An asparagine in a loop of the target lies at the heart of this site, where it meets both the binder's N-terminal loop and its strands. It is flanked by a strand that offers backbone hydrogen bonds and a helix bearing arginines and alanines. The target is large ribosomal subunit protein bL17 from Limosilactobacillus fermentum.

Target sequence: MSYRKLGRTSSQRKALLRDLTTSLIVNGSITTTEPRAKEVRKTMDQMITLAKKGDLASRRKAAAFVRNVVADVKEDGDDIKIQSALQNLFEDIAPKYADRNGGYTRILKTMPRRGDGAKMVILELV

Starting minibinder, 75 residues: MPELPEIWIPIPNSDDDDEYYLVILLVMIYKKKGEIYGEFDVFQYDEGADDFDGYIGPNLDFEEALEAVEEYLNQ

Structure prediction before any mutation:
């Protein structure tokens, strides 16, 4: 059993960005507010840049941010391969963007949120 | 999103024992011909920096991951 010491930074905001970025890796798209989508765009760009480098230092940094969750399950008859989000980022996502520098996501505007009128968007991998 | 197993091991001999951990991450699972295999990464986590600042090895099986942790803890 371990106890985590709370740091001086806002753990809730960082945790939300980690969750949303991981969801973008796993699902290819997320729906969120426009300001959050712009922040997640930055972190997703950073994660893809790290994965394109592919060295150990980059993997350490990505592993500390991306949640350790299942991203992909591949079945071929009785054979199964299950990738974590980290492994999927490095093995599958990064190669898709080998020939591109930046511009890995797009933002699509949707209807404002009814209660407070917040601008809701879909952030997705291109 | 189903979570994958993580094992967090506090590192003794720190001035503050809750600042550093060895972390074993299961990062891939294969099932082939009825046999199940896992691949693990082992990192050192610095809670104060909220970052991994040490590396023991990617692409380890579980026995290799435990051996790496043991070697690190024994210096």
């Amino acid at each position: 059993m371990s106890y985590r010491k709370l740091g001086r930074t806002s753990s809730q905001r960082k945790a939300l960005l980690r969750d949303l970025t991981t969801s973008l890796i796993v699902n290819g798209s997320i729906t969120t507010t426009e300001p959050r989508a712009k922040e997640v765009r930055k972190t997703m760009d950073q994660m893809i840049t790290l994965a394109k480098k592919g060295d150990l230092a980059s993997r350490r940094k990505a592993a500390a941010f991306v949640r350790n969750v299942v991203a992909d399950v591949k079945e071929d008859g009785d054979d199964i391969k299950i990738q974590s989000a980290l492994q999927n980022l490095f093995e599958d996502i990064a190669p898709k963007y080998a020939d591109r520098n930046g511009g890995y996501t797009r933002i699509l505007k949707t209807m404002p949120r009814r209660g407070d009128g917040a601008k809701m968007v879909i952030l997705e991998l291109v | 999103m189903p979570e994958l197993p993580e094992i967090w091991i506090p590192i003794p001999n720190s001035d503050d024992d809750d600042e550093y951990y060895l972390v074993i991450l299961l990062v891939m699972i294969y099932k082939k011909k009825g046999e199940i295999y896992g691949e693990f990464d082992v990192f050192q986590y610095d809670e104060g920096a909220d970052d991994f600042d040490g590396y023991i090895g990617p692409n380890l099986d579980f026995e290799e991951a435990l051996e790496a942790v043991e070697e690190y803890l024994n210096q």

All structures and outcomes here are model predictions, untested by experiment. Each mutant is made from the best design so far, the incumbent, and compared with it.

## Mutant 1: V27F

Val27, in the binder's second strand, hydrogen-bonds through its backbone to target Ser84. The sequence containing V27F is predicted to bind far more loosely. No reliable pose emerges. Valine's branched side chain suits a strand, and a bulky ring may crowd the pairing of the two backbones.

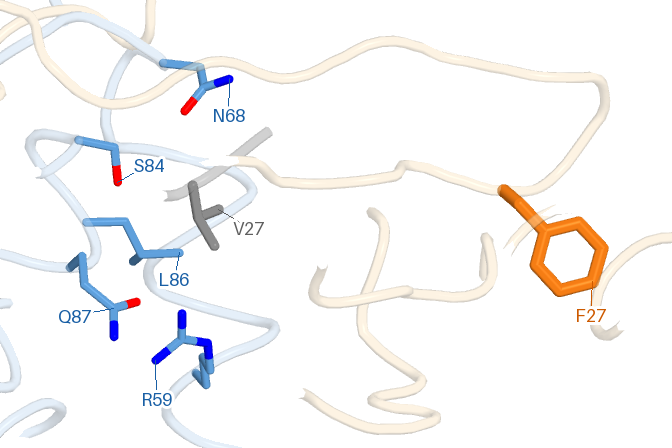
V27F overlaid on the earlier pose, with the old side chain gray, the new one orange and target residues, including Asn68, Ser84 and Leu86, blue. These views use one predicted model apiece and draw its polar contacts as dashes; only those that persist from model to model count as bonds in the text.

## Mutant 2: L26P

Next door, the backbone of binder Leu26 hydrogen-bonds to target Asn68, the central asparagine. According to the prediction, L26P makes the binder much worse at holding the target. Its placement becomes uncertain. Proline lacks an amide hydrogen and restricts the backbone, so it probably distorts the strand.

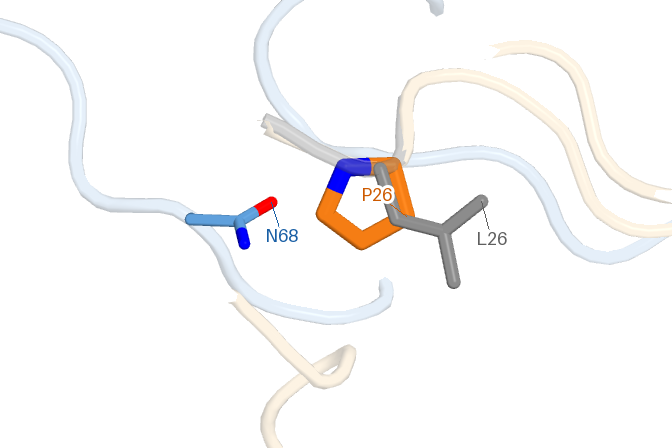
L26P beside target Asn68.

## Mutant 3: L4D

Leu4, in the binder's N-terminal loop, pairs backbones with target Asn68 and nestles against Asn68, Val69, Val70 and Ser84. With L4D, predicted affinity falls sharply. The model finds no convincing complex, plausibly because burying a charge beside valines costs hydration and sacrifices hydrophobic packing.

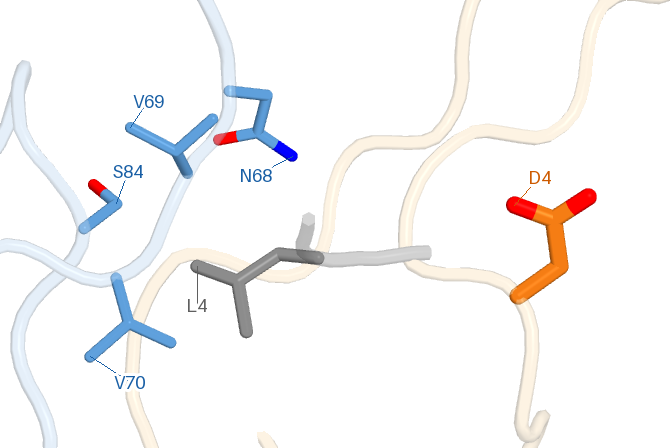
L4D overlaid on the earlier pose, with target Asn68, Val69, Val70 and Ser84.

## Mutant 4: L26Y

This substitution returns to binder Leu26 and its backbone bond to target Asn68. With L26Y, the design likely ranks below the incumbent as a binder. The bound arrangement is unresolved. Tyrosine can make the same backbone bonds as leucine, which suggests that side-chain shape also matters here.

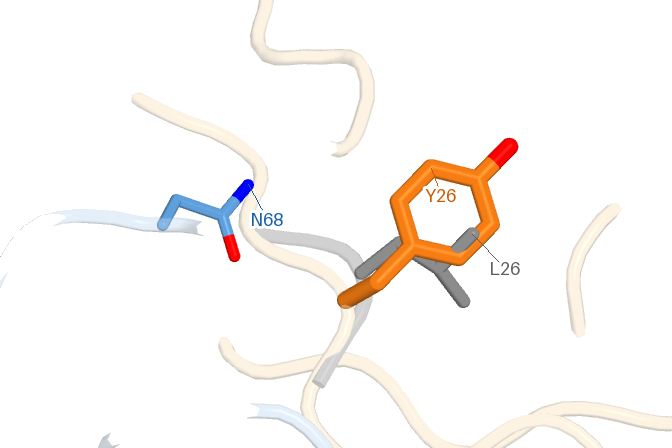
L26Y beside target Asn68.

## Mutant 5: F52R

Phe52, in the binder's fourth strand, rests on Arg60, Ala63 and Ala64 of the target helix. The F52R variant is predicted to perform worse than the incumbent. It cannot be placed with confidence. The small alanines probably leave a shelf for the ring, whereas arginine would bring like charge toward Arg60.

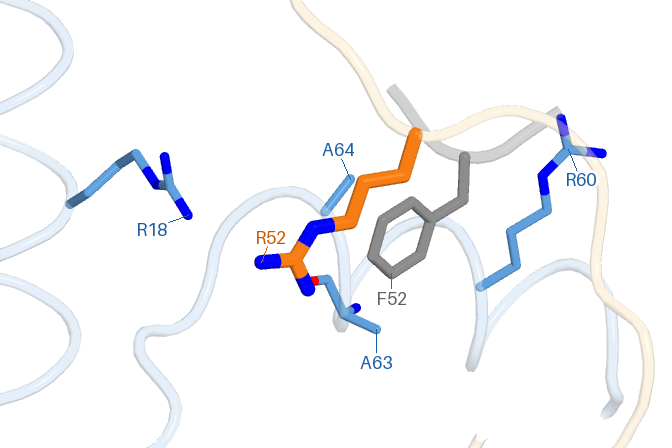
F52R with target Arg18, Arg60, Ala63 and Ala64.

## Mutant 6: M28W

Met28, in the binder's second strand, lies against target Lys81 and Gln87. The sequence containing M28W is expected to bind much more loosely. No dependable pose remains to inspect, but a rigid indole may not fit where flexible methionine does.

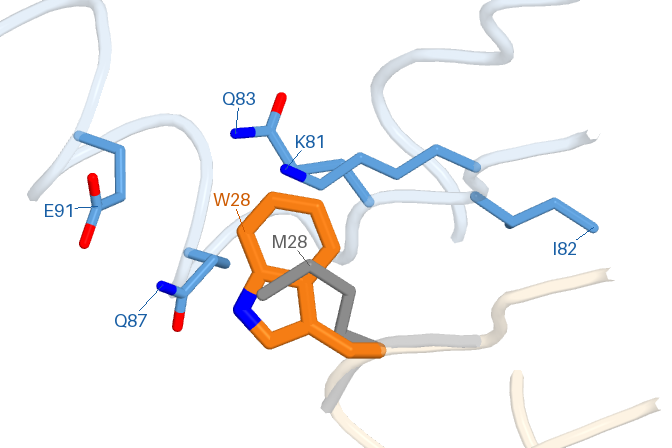
M28W with target residues including Lys81, Gln87 and Glu91.

## Mutant 7: I29W

Further along the strand, binder Ile29 pairs backbones with target Ile82 and packs against it. According to the prediction, I29W weakens the binder's hold. The docking is uncertain. Tryptophan is also hydrophobic, so the loss may reflect isoleucine's compact shape and preference for strands.

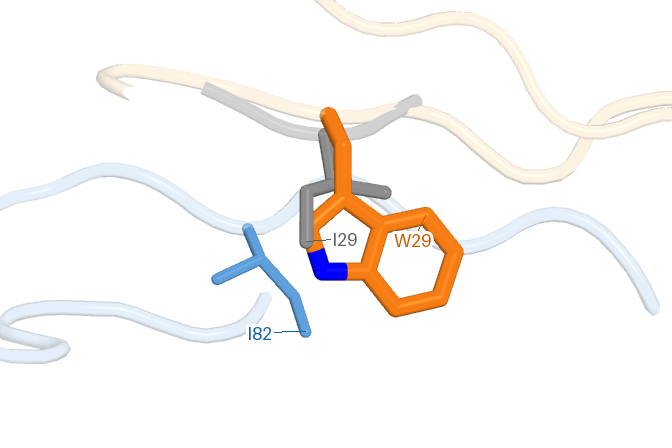
I29W beside target Ile82.

## Mutant 8: L25P

Leu25, also in the binder's second strand, only grazes target Asn68. After L25P, computed affinity is far lower, and no clear binding mode survives. So faint a contact hardly explains the loss; more likely, proline bends the strand that positions its neighbours.

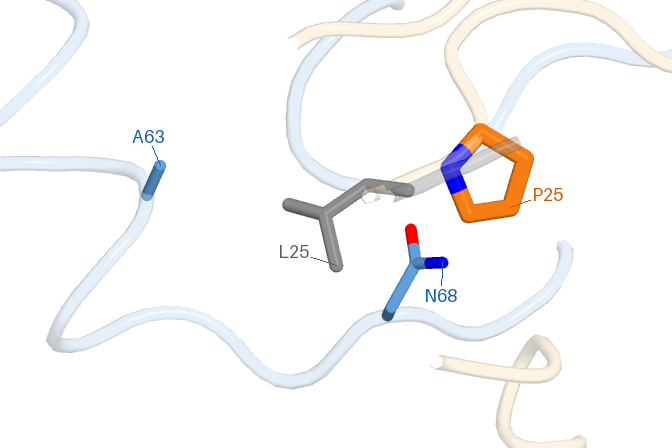
L25P overlaid on the earlier pose, with target Ala63 and Asn68.

## Mutant 9: P2I

Pro2, in the binder's N-terminal loop, touches target Val70 and shares a backbone hydrogen bond with it. With P2I, the design is predicted to rank above the incumbent as a binder. Ile2 keeps both interactions, and elsewhere binder Tyr55 gains contact with target Arg60. Isoleucine may fit the valine better while freeing the backbone. P2I is carried forward.

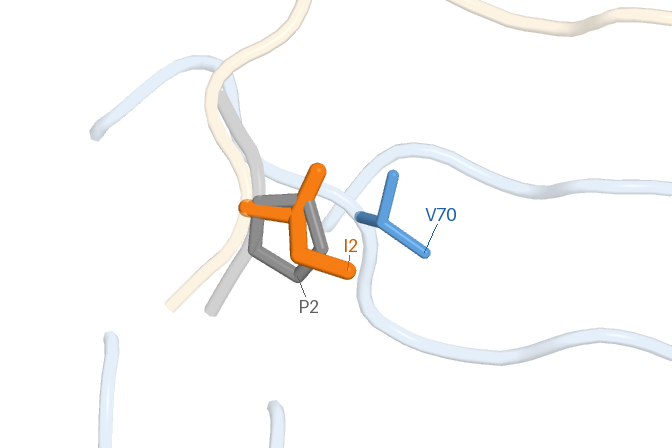
P2I beside target Val70.

## Mutant 10: L4Y

Binder Leu4 still sits among target Asn68, Val69, Val70 and Ser84. In the model, the L4Y variant performs far worse than the incumbent. It has no trustworthy pose. Taken with L4D, this suggests a niche selective for size as well as nonpolar character.

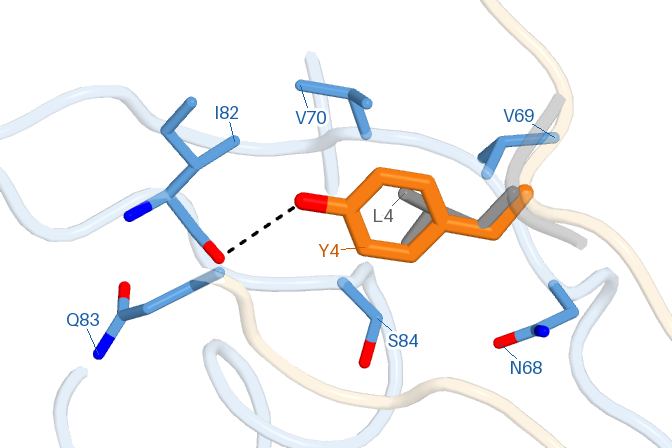
L4Y with target residues including Asn68, Val69, Val70 and Ser84.

## Mutant 11: M28R

This substitution replaces binder Met28, the partner of target Lys81 and Gln87. The sequence containing M28R is predicted to bind more loosely. Arg28 forms a salt bridge with target Glu91, and binder Lys33 gains a backbone hydrogen bond to target Asp79. However, Arg28 loses Gln87 and lies against positively charged Lys81, costs that apparently outweigh the gains. Both substitutions here point toward a slim, uncharged side chain.

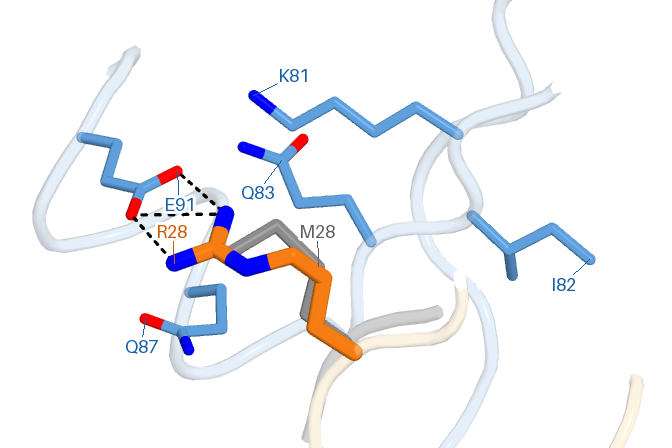
M28R with target residues including Lys81, Gln87 and Glu91.

## Mutant 12: N59D

Asn59, in a binder loop, has no lasting contact with the target. According to the prediction, N59D leaves the binder's hold about the same. Aspartate finds no steady partner either, so its charge probably faces solvent. The incumbent keeps Asn59.

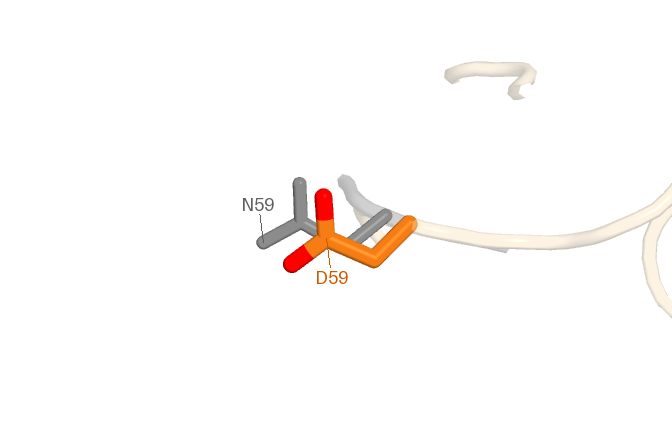
N59D, with no target residue near enough to draw.

## Mutant 13: Y55A

Tyr55, in the binder's fourth strand, leans on target Leu56 and Arg60. With Y55A, predicted affinity improves greatly. Ala55 retains both contacts, and binder Pro58 now reaches target Arg59. Removing the ring may let the strand and following loop settle closer to the helix, so that a smaller residue gives a better fit. Y55A joins P2I in the incumbent.

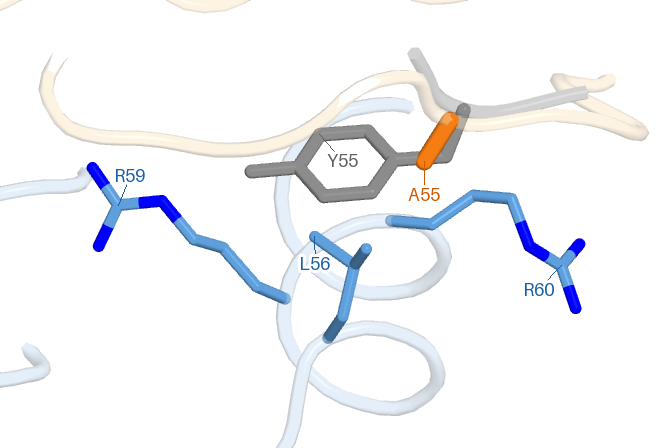
Y55A with target Leu56, Arg59 and Arg60.

## Mutant 14: G57V

Gly57, in that binder loop, just brushes target Leu56. With G57V, the design is expected to rank below the incumbent as a binder. Val57 makes no steady contact, and binder Ala55 and Pro58 lose their packing on the helix. Instead, binder Ile56 meets target Leu56 and Arg59, and the backbone of binder Gly54 hydrogen-bonds to target Arg60. Glycine probably permits a turn that valine resists, forcing a poorer arrangement.

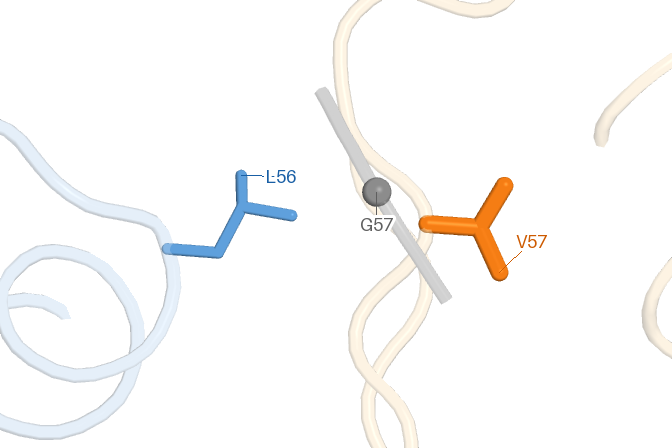
G57V near target Leu56.

## Mutant 15: K31L

Lys31, in the binder's second strand, lies against target Ile80, their backbones hydrogen-bonded. The K31L variant is computed to perform far worse than the incumbent. No credible complex results. The contacts do not explain why, since leucine could in principle keep both interactions.

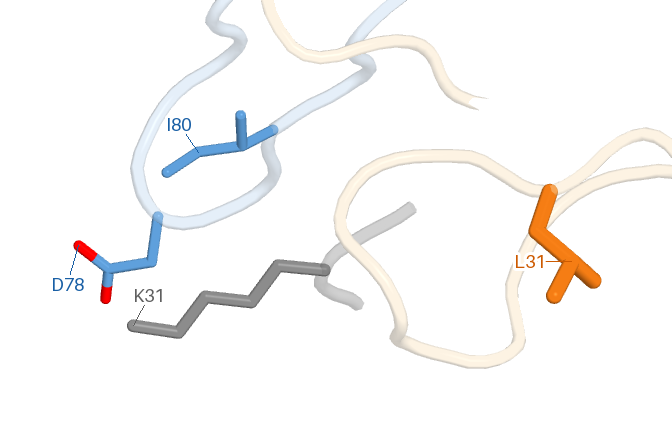
K31L overlaid on the earlier pose, with target Asp78 and Ile80.

## Mutant 16: D53I

Asp53, in the binder's fourth strand, makes only glancing contact with target Arg60. The sequence containing D53I is predicted to bind more tightly. Ile53 is equally peripheral, so direct contact offers no explanation. Isoleucine favors strands more than aspartate does and may steady the segment carrying binder Phe52 and Ala55. D53I is kept.

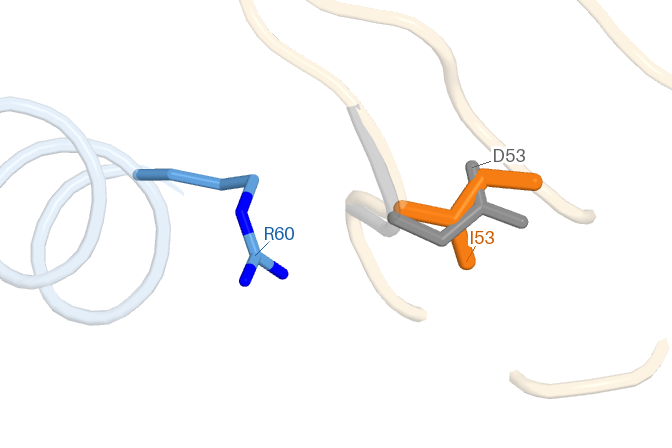
D53I near target Arg60.

## What the target wants

The best design combines P2I, Y55A and D53I. It is predicted to rank far above the start, with a confidently modelled interface.

Final sequence: MIELPEIWIPIPNSDDDDEYYLVILLVMIYKKKGEIYGEFDVFQYDEGADDFIGAIGPNLDFEEALEAVEEYLNQ

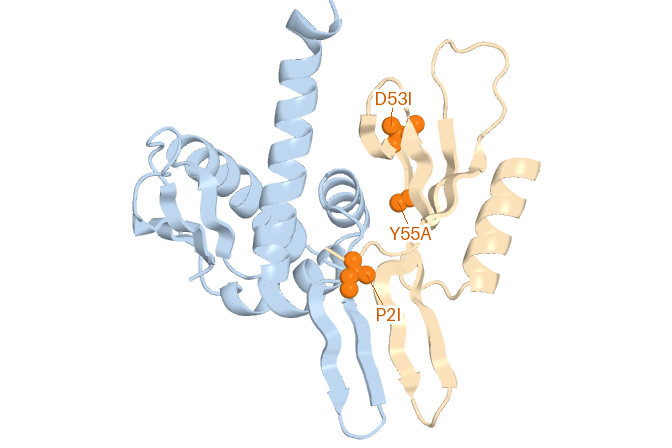
The final complex, with the target pale blue, the binder pale orange and the side chains changed by P2I, Y55A and D53I as orange spheres.

The predictions favor a regular binder strand whose Val27, Ile29 and Lys31 pair with the backbones of target Ser84, Ile82 and Ile80. They prefer compact, branched side chains at 27 and 29, flexible and neutral methionine at 28, and lysine over leucine at 31. Proline at 25 or 26 fares poorly, as does every aromatic tried from 26 to 29.

At the target's Asn68 to Val70 loop, the predictions favor backbone hydrogen bonds supported by aliphatic side chains: isoleucine at binder position 2, and leucine rather than aspartate or tyrosine at 4.

Against the target helix, they favor phenylalanine over arginine at binder position 52, strand-forming isoleucine at 53, small alanine at 55 and glycine at 57. Binder Phe43 also covers the helix, while Asp41 and Asp50 form salt bridges with target Arg59 and Lys14, though no mutant probes these positions. Overall, the predictions favor side chains that let the backbones fit together, and added bulk or a new salt bridge is no guarantee of a gain.